Interviewer: A lone tryptophan stands out in this site on a bacterial cytidyltransferase-related enzyme. Our binder is a nanobody, numbered sequentially along its chain.

The target sequence is MTTAITFGAFDLLHYGHLRLLARMAEMASHVIVGLATDEVIMACGKAAPFYRFEIRQEMLLHTCYVNQVLRHGSAIDGGGRVKIIQEKIDFVQSHQVNLVVMGSDWRGEYDFLKPYCDVCYLERTPDISTTKIKQQLSGAVMAD

The starting nanobody is EVQLVESGGGLVQAGGSLRLSCVASGITISDDALAWYRQPPGNERDWVATIIDEMPTYADSVKGRFTVSRDNAKNTLYLQMNSLEPEDTATYYCWDLDYQIWGQGTLVTVSS

A model of the two together, with the target as the first chain:
Amino acid sequence: MTTAITFGAFDLLHYGHLRLLARMAEMASHVIVGLATDEVIMACGKAAPFYRFEIRQEMLLHTCYVNQVLRHGSAIDGGGRVKIIQEKIDFVQSHQVNLVVMGSDWRGEYDFLKPYCDVCYLERTPDISTTKIKQQLSGAVMAD
Amino acid sequence: EVQLVESGGGLVQAGGSLRLSCVASGITISDDALAWYRQPPGNERDWVATIIDEMPTYADSVKGRFTVSRDNAKNTLYLQMNSLEPEDTATYYCWDLDYQIWGQGTLVTVSS
């Protein structure tokens, strides 16, 4: 059994996300998403996600590609800071992950996982992102 | 203000050694996951080494030649580079992975 993991928010799930997950499913028999909690996303200075964690998880599990979702953002140190880097390593080790797959915008940034498993960066689907969807929806409202 | 400032780069002949420093201000890095990356001229940024809870890990290309360490009293991350090769020529960056903050980089040039 080959296990792959990817990390992210997967907010406003779109066809770019699905293409990444489909490519992961071609590379591995078990596909895990380390899904960022709402708290982790906001702690990194980003706006609250459009869909809360439970909805993002539900949407992912209804794809034909994702076998498992892990809550990513539960490890907190004595100062209240989330230990997200150690949690990623813990997930890779505890789930016997063979491969980490990230979109190419993250190239190099997950290489700290290379001592534990293979790391792969896949070219993103052009012209799609959650940000672009939100921008287009704002413009579409004005057009109607 | 949170800053990471690298120093110790310079010109060195192949086979030589350099020690890079990364001094943090505005944060305490003692419990953080820290890394060194490098960007060779005209290329993408490559991972070099990571240190977490005093446990270092290294890219295959630098194992046995480079040593990462941390001095918590000085709030400083180090990279000891030995047996330098021209292929090690790059701008070296420190990165606090927990805060997701990069330093400005220090240039290392290894001549033959």
């Amino acid at each position: 059994m080959t296990t792959a993991i990817t990390f992210g928010a997967f907010d406003l799930l779109h066809y770019g996300h699905l293409r990444l997950l489909a490519r992961m499913a071609e590379m591995a028999s078990h596909v895990i998403v380390g899904l960022a909690t709402d708290e982790v996303i906001m702690a990194c200075g980003k706006a609250a996600p459009f869909y809360r964690f439970e909805i993002r998880q539900e949407m992912l599990l209804h794809t034909c590609y994702v076998n498992q979702v892990l809550r990513h953002g539960s490890a907190i140190d004595g100062g209240g800071r989330v230990k997200i880097i150690q949690e990623k390593i813990d997930f890779v080790q505890s789930h016997q992950v063979n491969l980490v797959v990230m979109g190419s915008d993250w190239r190099g940034e997950y290489d700290f996982l290379k001592p534990y498993c293979d790391v792969c960066y896949l070219e993103r689907t052009p012209d799609i992102s959650t940000t672009k969807i939100k921008q287009q929806l704002s413009g579409a409202v004005m057009a109607d | 203000e949170v800053q990471l400032v690298e120093s110790g780069g310079g010109l060195v002949q192949a086979g030589g050694s350099l020690r890079l420093s990364c001094v943090a201000s505005g944060i305490t890095i003692s419990d953080d996951a820290l890394a060194w990356y490098r960007q060779p001229p005209g290329n993408e940024r490559d991972w070099v080494a990571t240190i977490i809870d005093e446990m270092p890990t290294y890219a295959d290309s630098v194992k046995g030649r480079f040593t990462v360490s941390r001095d918590n009293a000085k709030n400083t991350l180090y990279l000891q580079m030995n047996s330098l090769e021209p292929e090690d020529t790059a701008t070296y960056y420190c990165w606090d992975l927990d805060y997701q903050i990069w330093g400005q980089g220090t240039l290392v040039t290894v001549s033959s």

What surrounds that tryptophan?

Designer: Target W106 lies in a helical region with acidic E109 and D111 and hydrophobic F112 and P115. Another helix carries I85, Q86 and I89, following a loop with basic R81 and K83. All structures and binding effects here are computed estimates that only experiments could confirm.

Interviewer: How does the nanobody sit initially?

Designer: Its framework W47 rests against target D111, F112 and P115, while Y37 hydrogen-bonds to the backbone of target G108. Binder A33 and L97 cover target I85, and binder D32 pairs with target R81.

Interviewer: What does Q100R in CDR3 do?

Designer: Predicted affinity is much higher. The glutamine has no lasting contact, whereas arginine lies against target W106 and forms a salt bridge with E109. A long, positive side chain seems well suited to an aromatic ring beside an acid. Binder Y37 also gains contact with target D111. This becomes the parent sequence, the running best used for comparison.

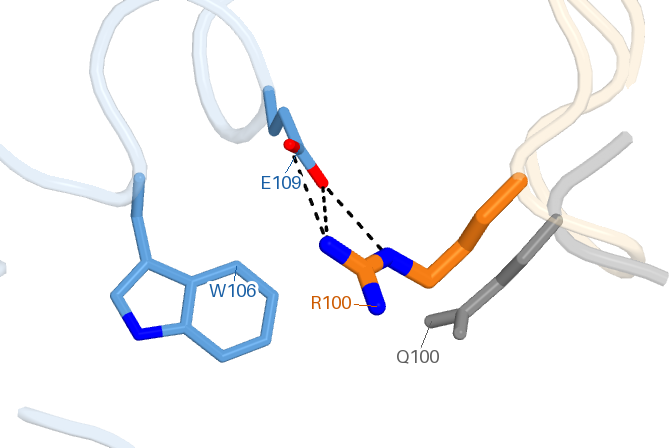
Q100R is shown with target W106 and E109, with the old side chain gray, the new one orange and target residues blue. Only one of the repeated predictions is pictured each time, with dashes for its possible hydrogen bonds; only those that persist from model to model count as bonds in the text.

Interviewer: And L97M with R100M, both in CDR3?

Designer: The pair is predicted to diminish binding, and the pose changes. Binder M97 keeps target I85 but loses F112. M100 gives up target W106 and E109 for V40, A43 and I84. Either lost anchor could explain the result, and the parent sequence stays.

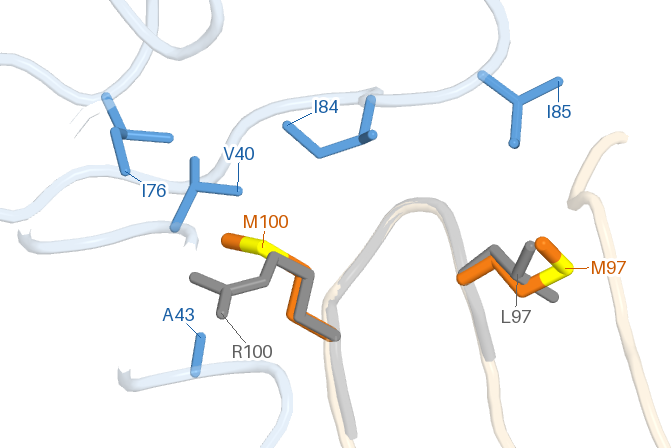
R100M and L97M appear with target V40, A43, I76, I84 and I85, the old binder overlaid on the new pose.

Interviewer: What about R100W alone?

Designer: It is computed to be strongly unfavorable, so arginine stays. No reliable binding arrangement emerges, leaving no new contacts to interpret. Tryptophan could in principle stack on target W106, but cannot replace the salt bridge to E109.

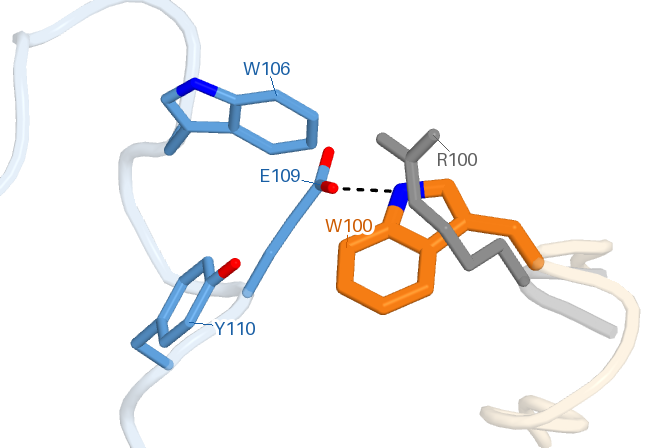
R100W is shown with target W106, E109 and Y110.

Interviewer: Suppose we combine I52V in CDR2 with D98E in CDR3.

Designer: That is predicted to boost binding. Binder I52 only grazes target I85, Q86 and I89, while the smaller valine settles against I89. Binder D98 hardly reaches target I85, but the longer glutamate contacts R81, V82 and I85 and hydrogen-bonds to the V82 backbone. Both fits look closer, though this design cannot apportion the credit. Both substitutions join the parent sequence.

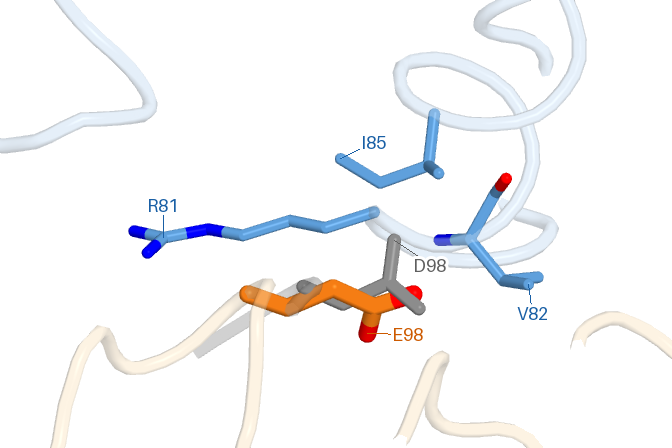
D98E is shown with target R81, V82 and I85.

Interviewer: How do D32R in CDR1, V52A and E98L fare?

Designer: Predicted affinity is far lower. Binder D32 only brushes target V82 in this parent sequence, and arginine there brings a like charge near target R81. Binder A52 loses target I89 and scarcely meets Q86. L98 trades the backbone hydrogen bond and its other contacts for target C44 and I84. Binder R100 gains a hydrogen bond to the target D105 backbone, but repulsion and lost packing plausibly outweigh it. None is kept.

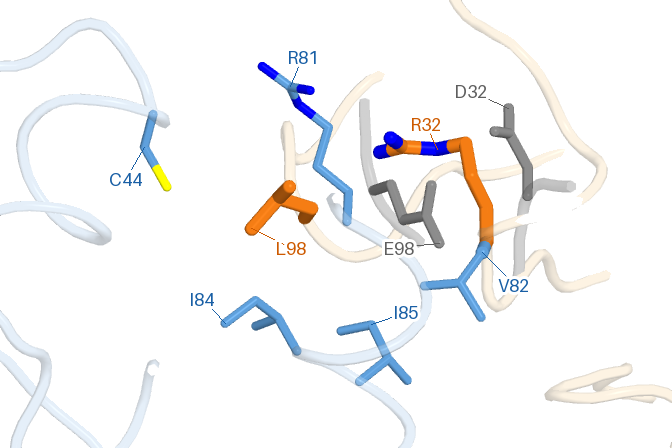
E98L and D32R are drawn with target C44, R81, V82, I84 and I85.

Interviewer: Take D31E and A33I in CDR1, together with L97K.

Designer: The combination is predicted to be very harmful and is dropped. The nanobody has no dependable placement. In the parent sequence, D31 hardly touches target V82, A33 meets I85, and L97 covers I85 and F112. Crowding at binder position 33 or a charge against that hydrophobic patch could be responsible.

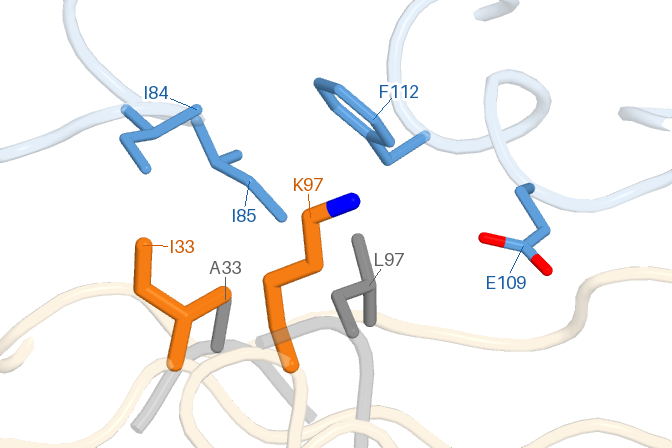
L97K and A33I are drawn with target I84, I85, E109 and F112.

Interviewer: What happens with T57V in CDR2 and R100G?

Designer: They are predicted to diminish binding sharply, and neither is kept. The pose becomes uncertain. Valine resembles the threonine that rests on target P115, whereas glycine removes the entire side chain serving W106 and E109. I suspect R100G, but the effects are not separated.

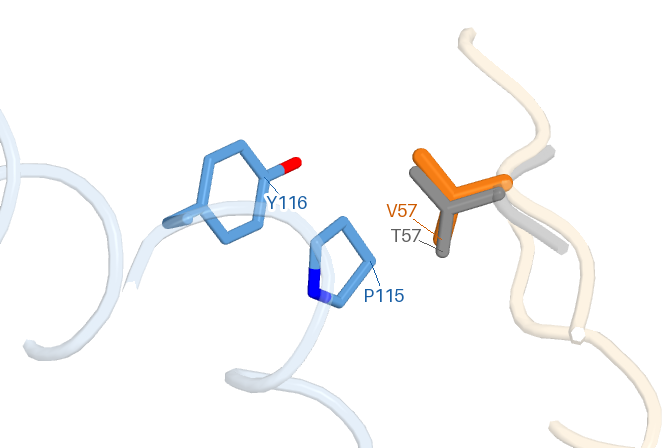
T57V is shown with target P115 and Y116.

Interviewer: And R100H by itself?

Designer: Predicted affinity is lower. Histidine loses target W106 and makes only glancing contact with E109. It is shorter than arginine and mostly uncharged at neutral pH, so it probably lacks both the reach and the charge. Arginine remains.

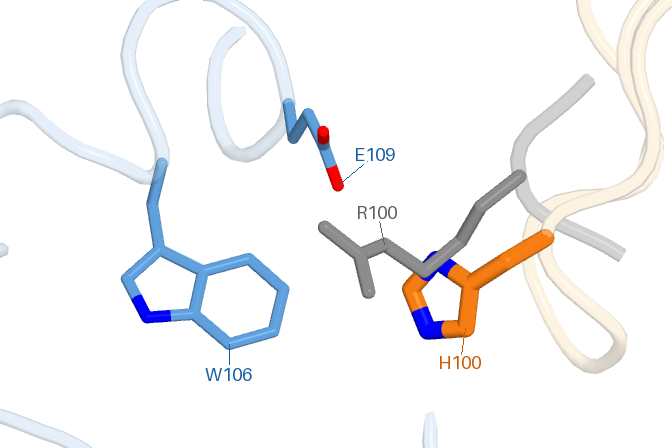
R100H is shown with target W106 and E109.

Interviewer: What comes of D31I, E98R and R100L?

Designer: This design is computed to be highly unfavorable and is set aside. No convincing complex forms in the model. Binder D31 has little contact to lose, but E98R puts a positive charge where glutamate meets target R81, and leucine at binder position 100 cannot pair with target E109. These are possible causes only.

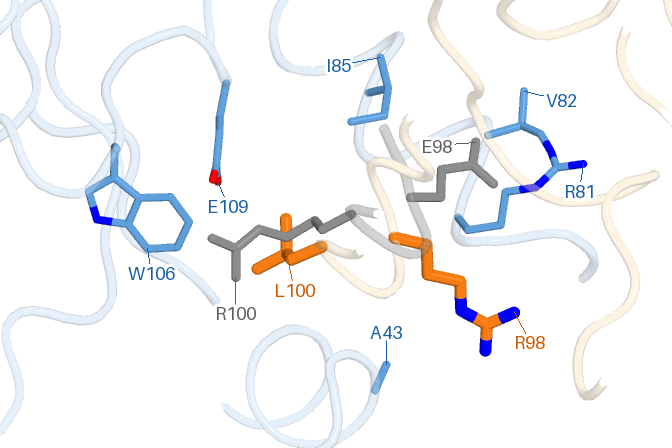
E98R and R100L appear with target A43, R81, V82, I85, W106 and E109.

Interviewer: Consider A33G, plus W95F and E98D in CDR3.

Designer: Together they are predicted to be harmless, with no clear gain. Binder G33 loses target I85, while F95 still meets E109. D98 retains target R81 and I85 but loses V82 and its hydrogen bond. Meanwhile, binder D31 gains target V82, D32 pairs with R81, and V52 reaches I85. Gains may offset losses, and the parent sequence is unchanged.

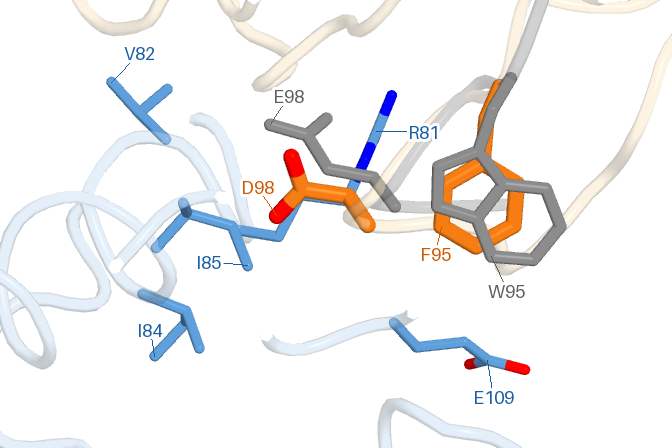
E98D and W95F appear with target R81, V82, I84, I85 and E109.

Interviewer: What about T28D in CDR1, D53N in CDR2 and Y99L in CDR3?

Designer: The trio is predicted to be helpful. None of the old residues holds a steady contact in the parent sequence. Now binder D28 makes a backbone hydrogen bond with target R81, N53 hydrogen-bonds to Q86, and L99 packs against R81. Binder I27 also meets target R81, and D32 forms salt bridges with R81 and K83. Extra negative charge near this basic loop may help, though no substitution is isolated. All three enter the parent sequence.

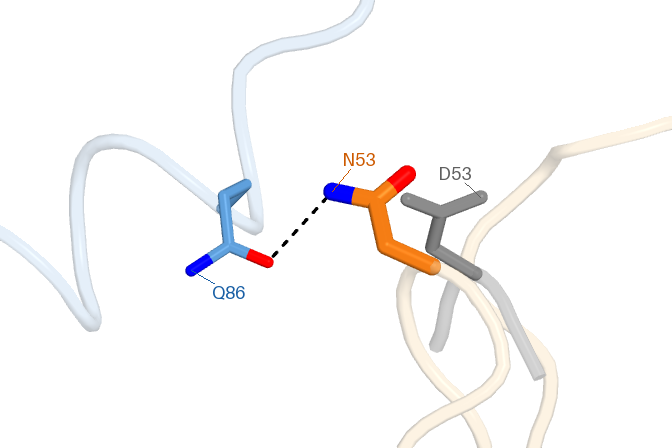
D53N is shown with target Q86.

Interviewer: How does L99W compare?

Designer: It is computed to be unfavorable. Tryptophan still lies against target R81, but binder I27 loses that residue, and binder E98 loses the hydrogen bonds it now makes to the target I84 and I85 backbone. The bulky ring probably disturbs its neighbors, so leucine stays.

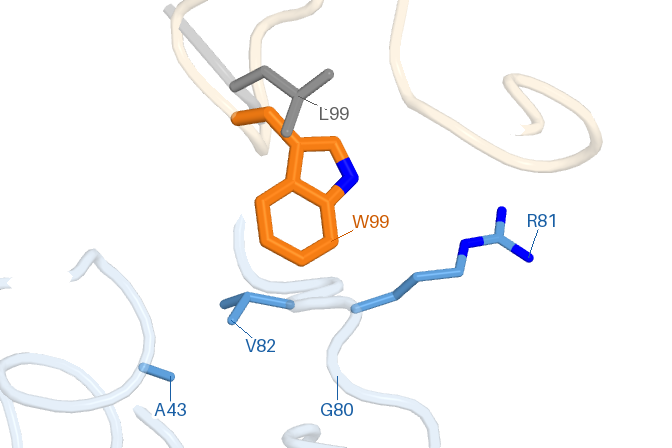
L99W is shown with target A43, G80, R81 and V82.

Interviewer: And I29R with D31E, both in CDR1?

Designer: Predicted affinity is essentially unchanged. The old residues only skim target R81 and K83. Binder R29 makes a backbone hydrogen bond with R81, while E31 contacts target K83, I85 and Q86 and hydrogen-bonds to the backbone from I84 to Q86. Binder S30 and V52 gain contacts too, but I27, D28 and D32 lose theirs with target R81. This looks like an even exchange, and it is not adopted.

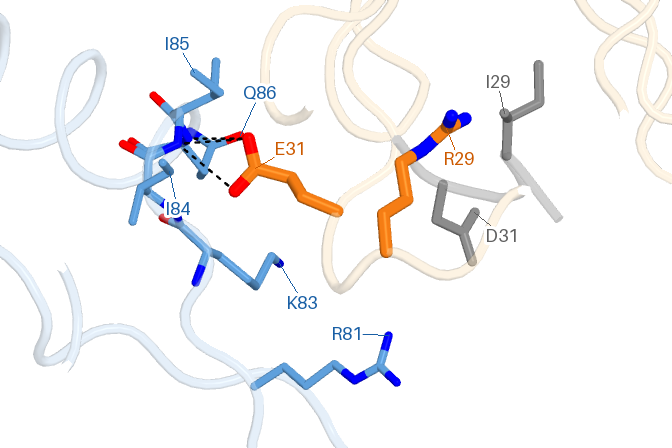
D31E and I29R appear with target R81, K83, I84, I85 and Q86, the old binder overlaid on the new pose.

Interviewer: What do N53H and R100D do?

Designer: Predicted affinity drops greatly. Binder H53 preserves the hydrogen bond to target Q86 and adds packing there. D100, however, loses target W106 and E109, perhaps repelled by the latter. Binder Y37 also loses its hydrogen bond to target G108, and W47 leaves F112 and P115. The charge reversal is the likelier cause, and neither substitution is kept.

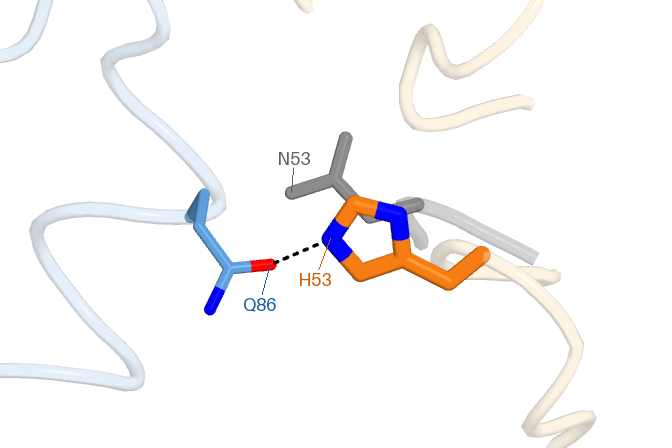
N53H is shown with target Q86.

Interviewer: How about V52I with T57S in CDR2?

Designer: They are predicted to be harmful. Binder V52 sits against target Q86 and I89, but isoleucine only grazes these, I85 and F112. Serine lacks threonine's methyl group and nearly loses target P115. Both contacts loosen, so either may matter, and the parent sequence stands.

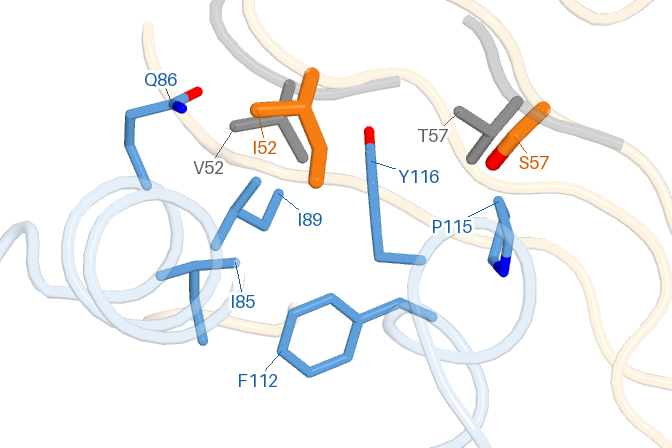
V52I and T57S are drawn with target I85, Q86, I89, F112, P115 and Y116.

Interviewer: And E98D on its own?

Designer: It is computed to be about neutral, and glutamate stays. Aspartate keeps target K83 but loses the I85 packing and the backbone hydrogen bonds to I84 and I85. The contacts do not explain why that costs so little. Retaining the negative charge may be enough.

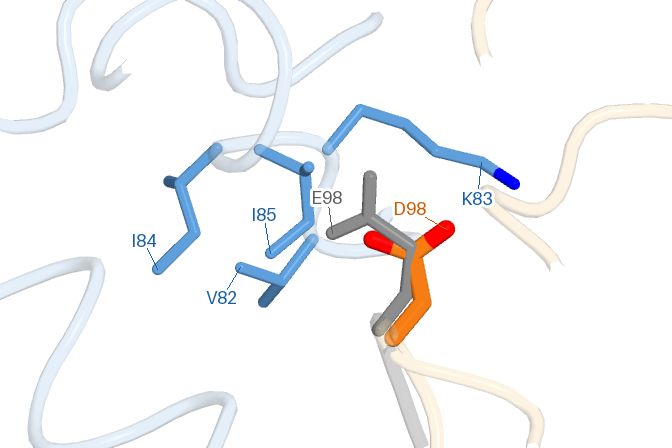
E98D is shown with target V82, K83, I84 and I85.

Interviewer: Which design is best overall?

Designer: The one carrying T28D, I52V, D53N, D98E, Y99L and Q100R. Its predicted affinity is far higher than the starting nanobody's, and its interface is modelled with confidence.

Its sequence is EVQLVESGGGLVQAGGSLRLSCVASGIDISDDALAWYRQPPGNERDWVATIVNEMPTYADSVKGRFTVSRDNAKNTLYLQMNSLEPEDTATYYCWDLELRIWGQGTLVTVSS

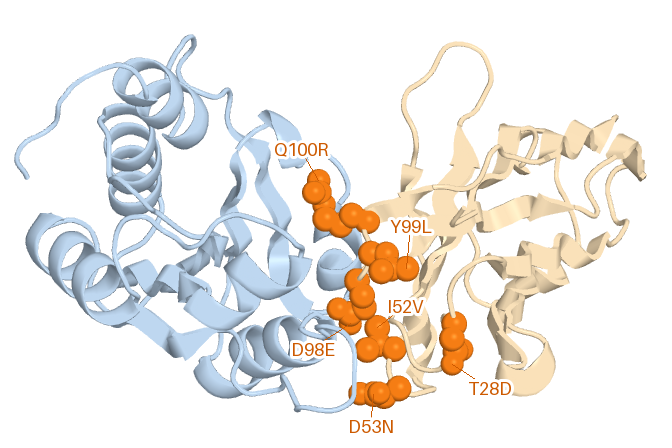
The final complex has the target in pale blue, the binder in pale orange and the side chains that differ from the start as orange spheres.

Interviewer: So what does this target want from a binder?

Designer: Most clearly, the predictions favor arginine at binder position 100, reaching both target W106 and E109. Every design replacing it has lower predicted affinity.

At the target's basic R81 and K83 loop, they favor an acidic surface, with binder D28, D32 and either acid at 98, alongside leucine rather than tryptophan at 99. Along the following helix, the favored design places binder V52 against target I89 and a hydrogen-bonding N53 at Q86, though neither is tested alone.

The hydrophobic contacts persist from the start: binder A33 and L97 on target I85, with L97, T50 and W47 on F112, and W47 and T57 on P115. Binder Y37 and W95 hold target G108 and E109.

Designs with positive charges at binder positions 32, 97 or 98 fare poorly in the predictions, although always in combination with other substitutions. Added contacts also bring little predicted benefit when they displace existing ones around target R81.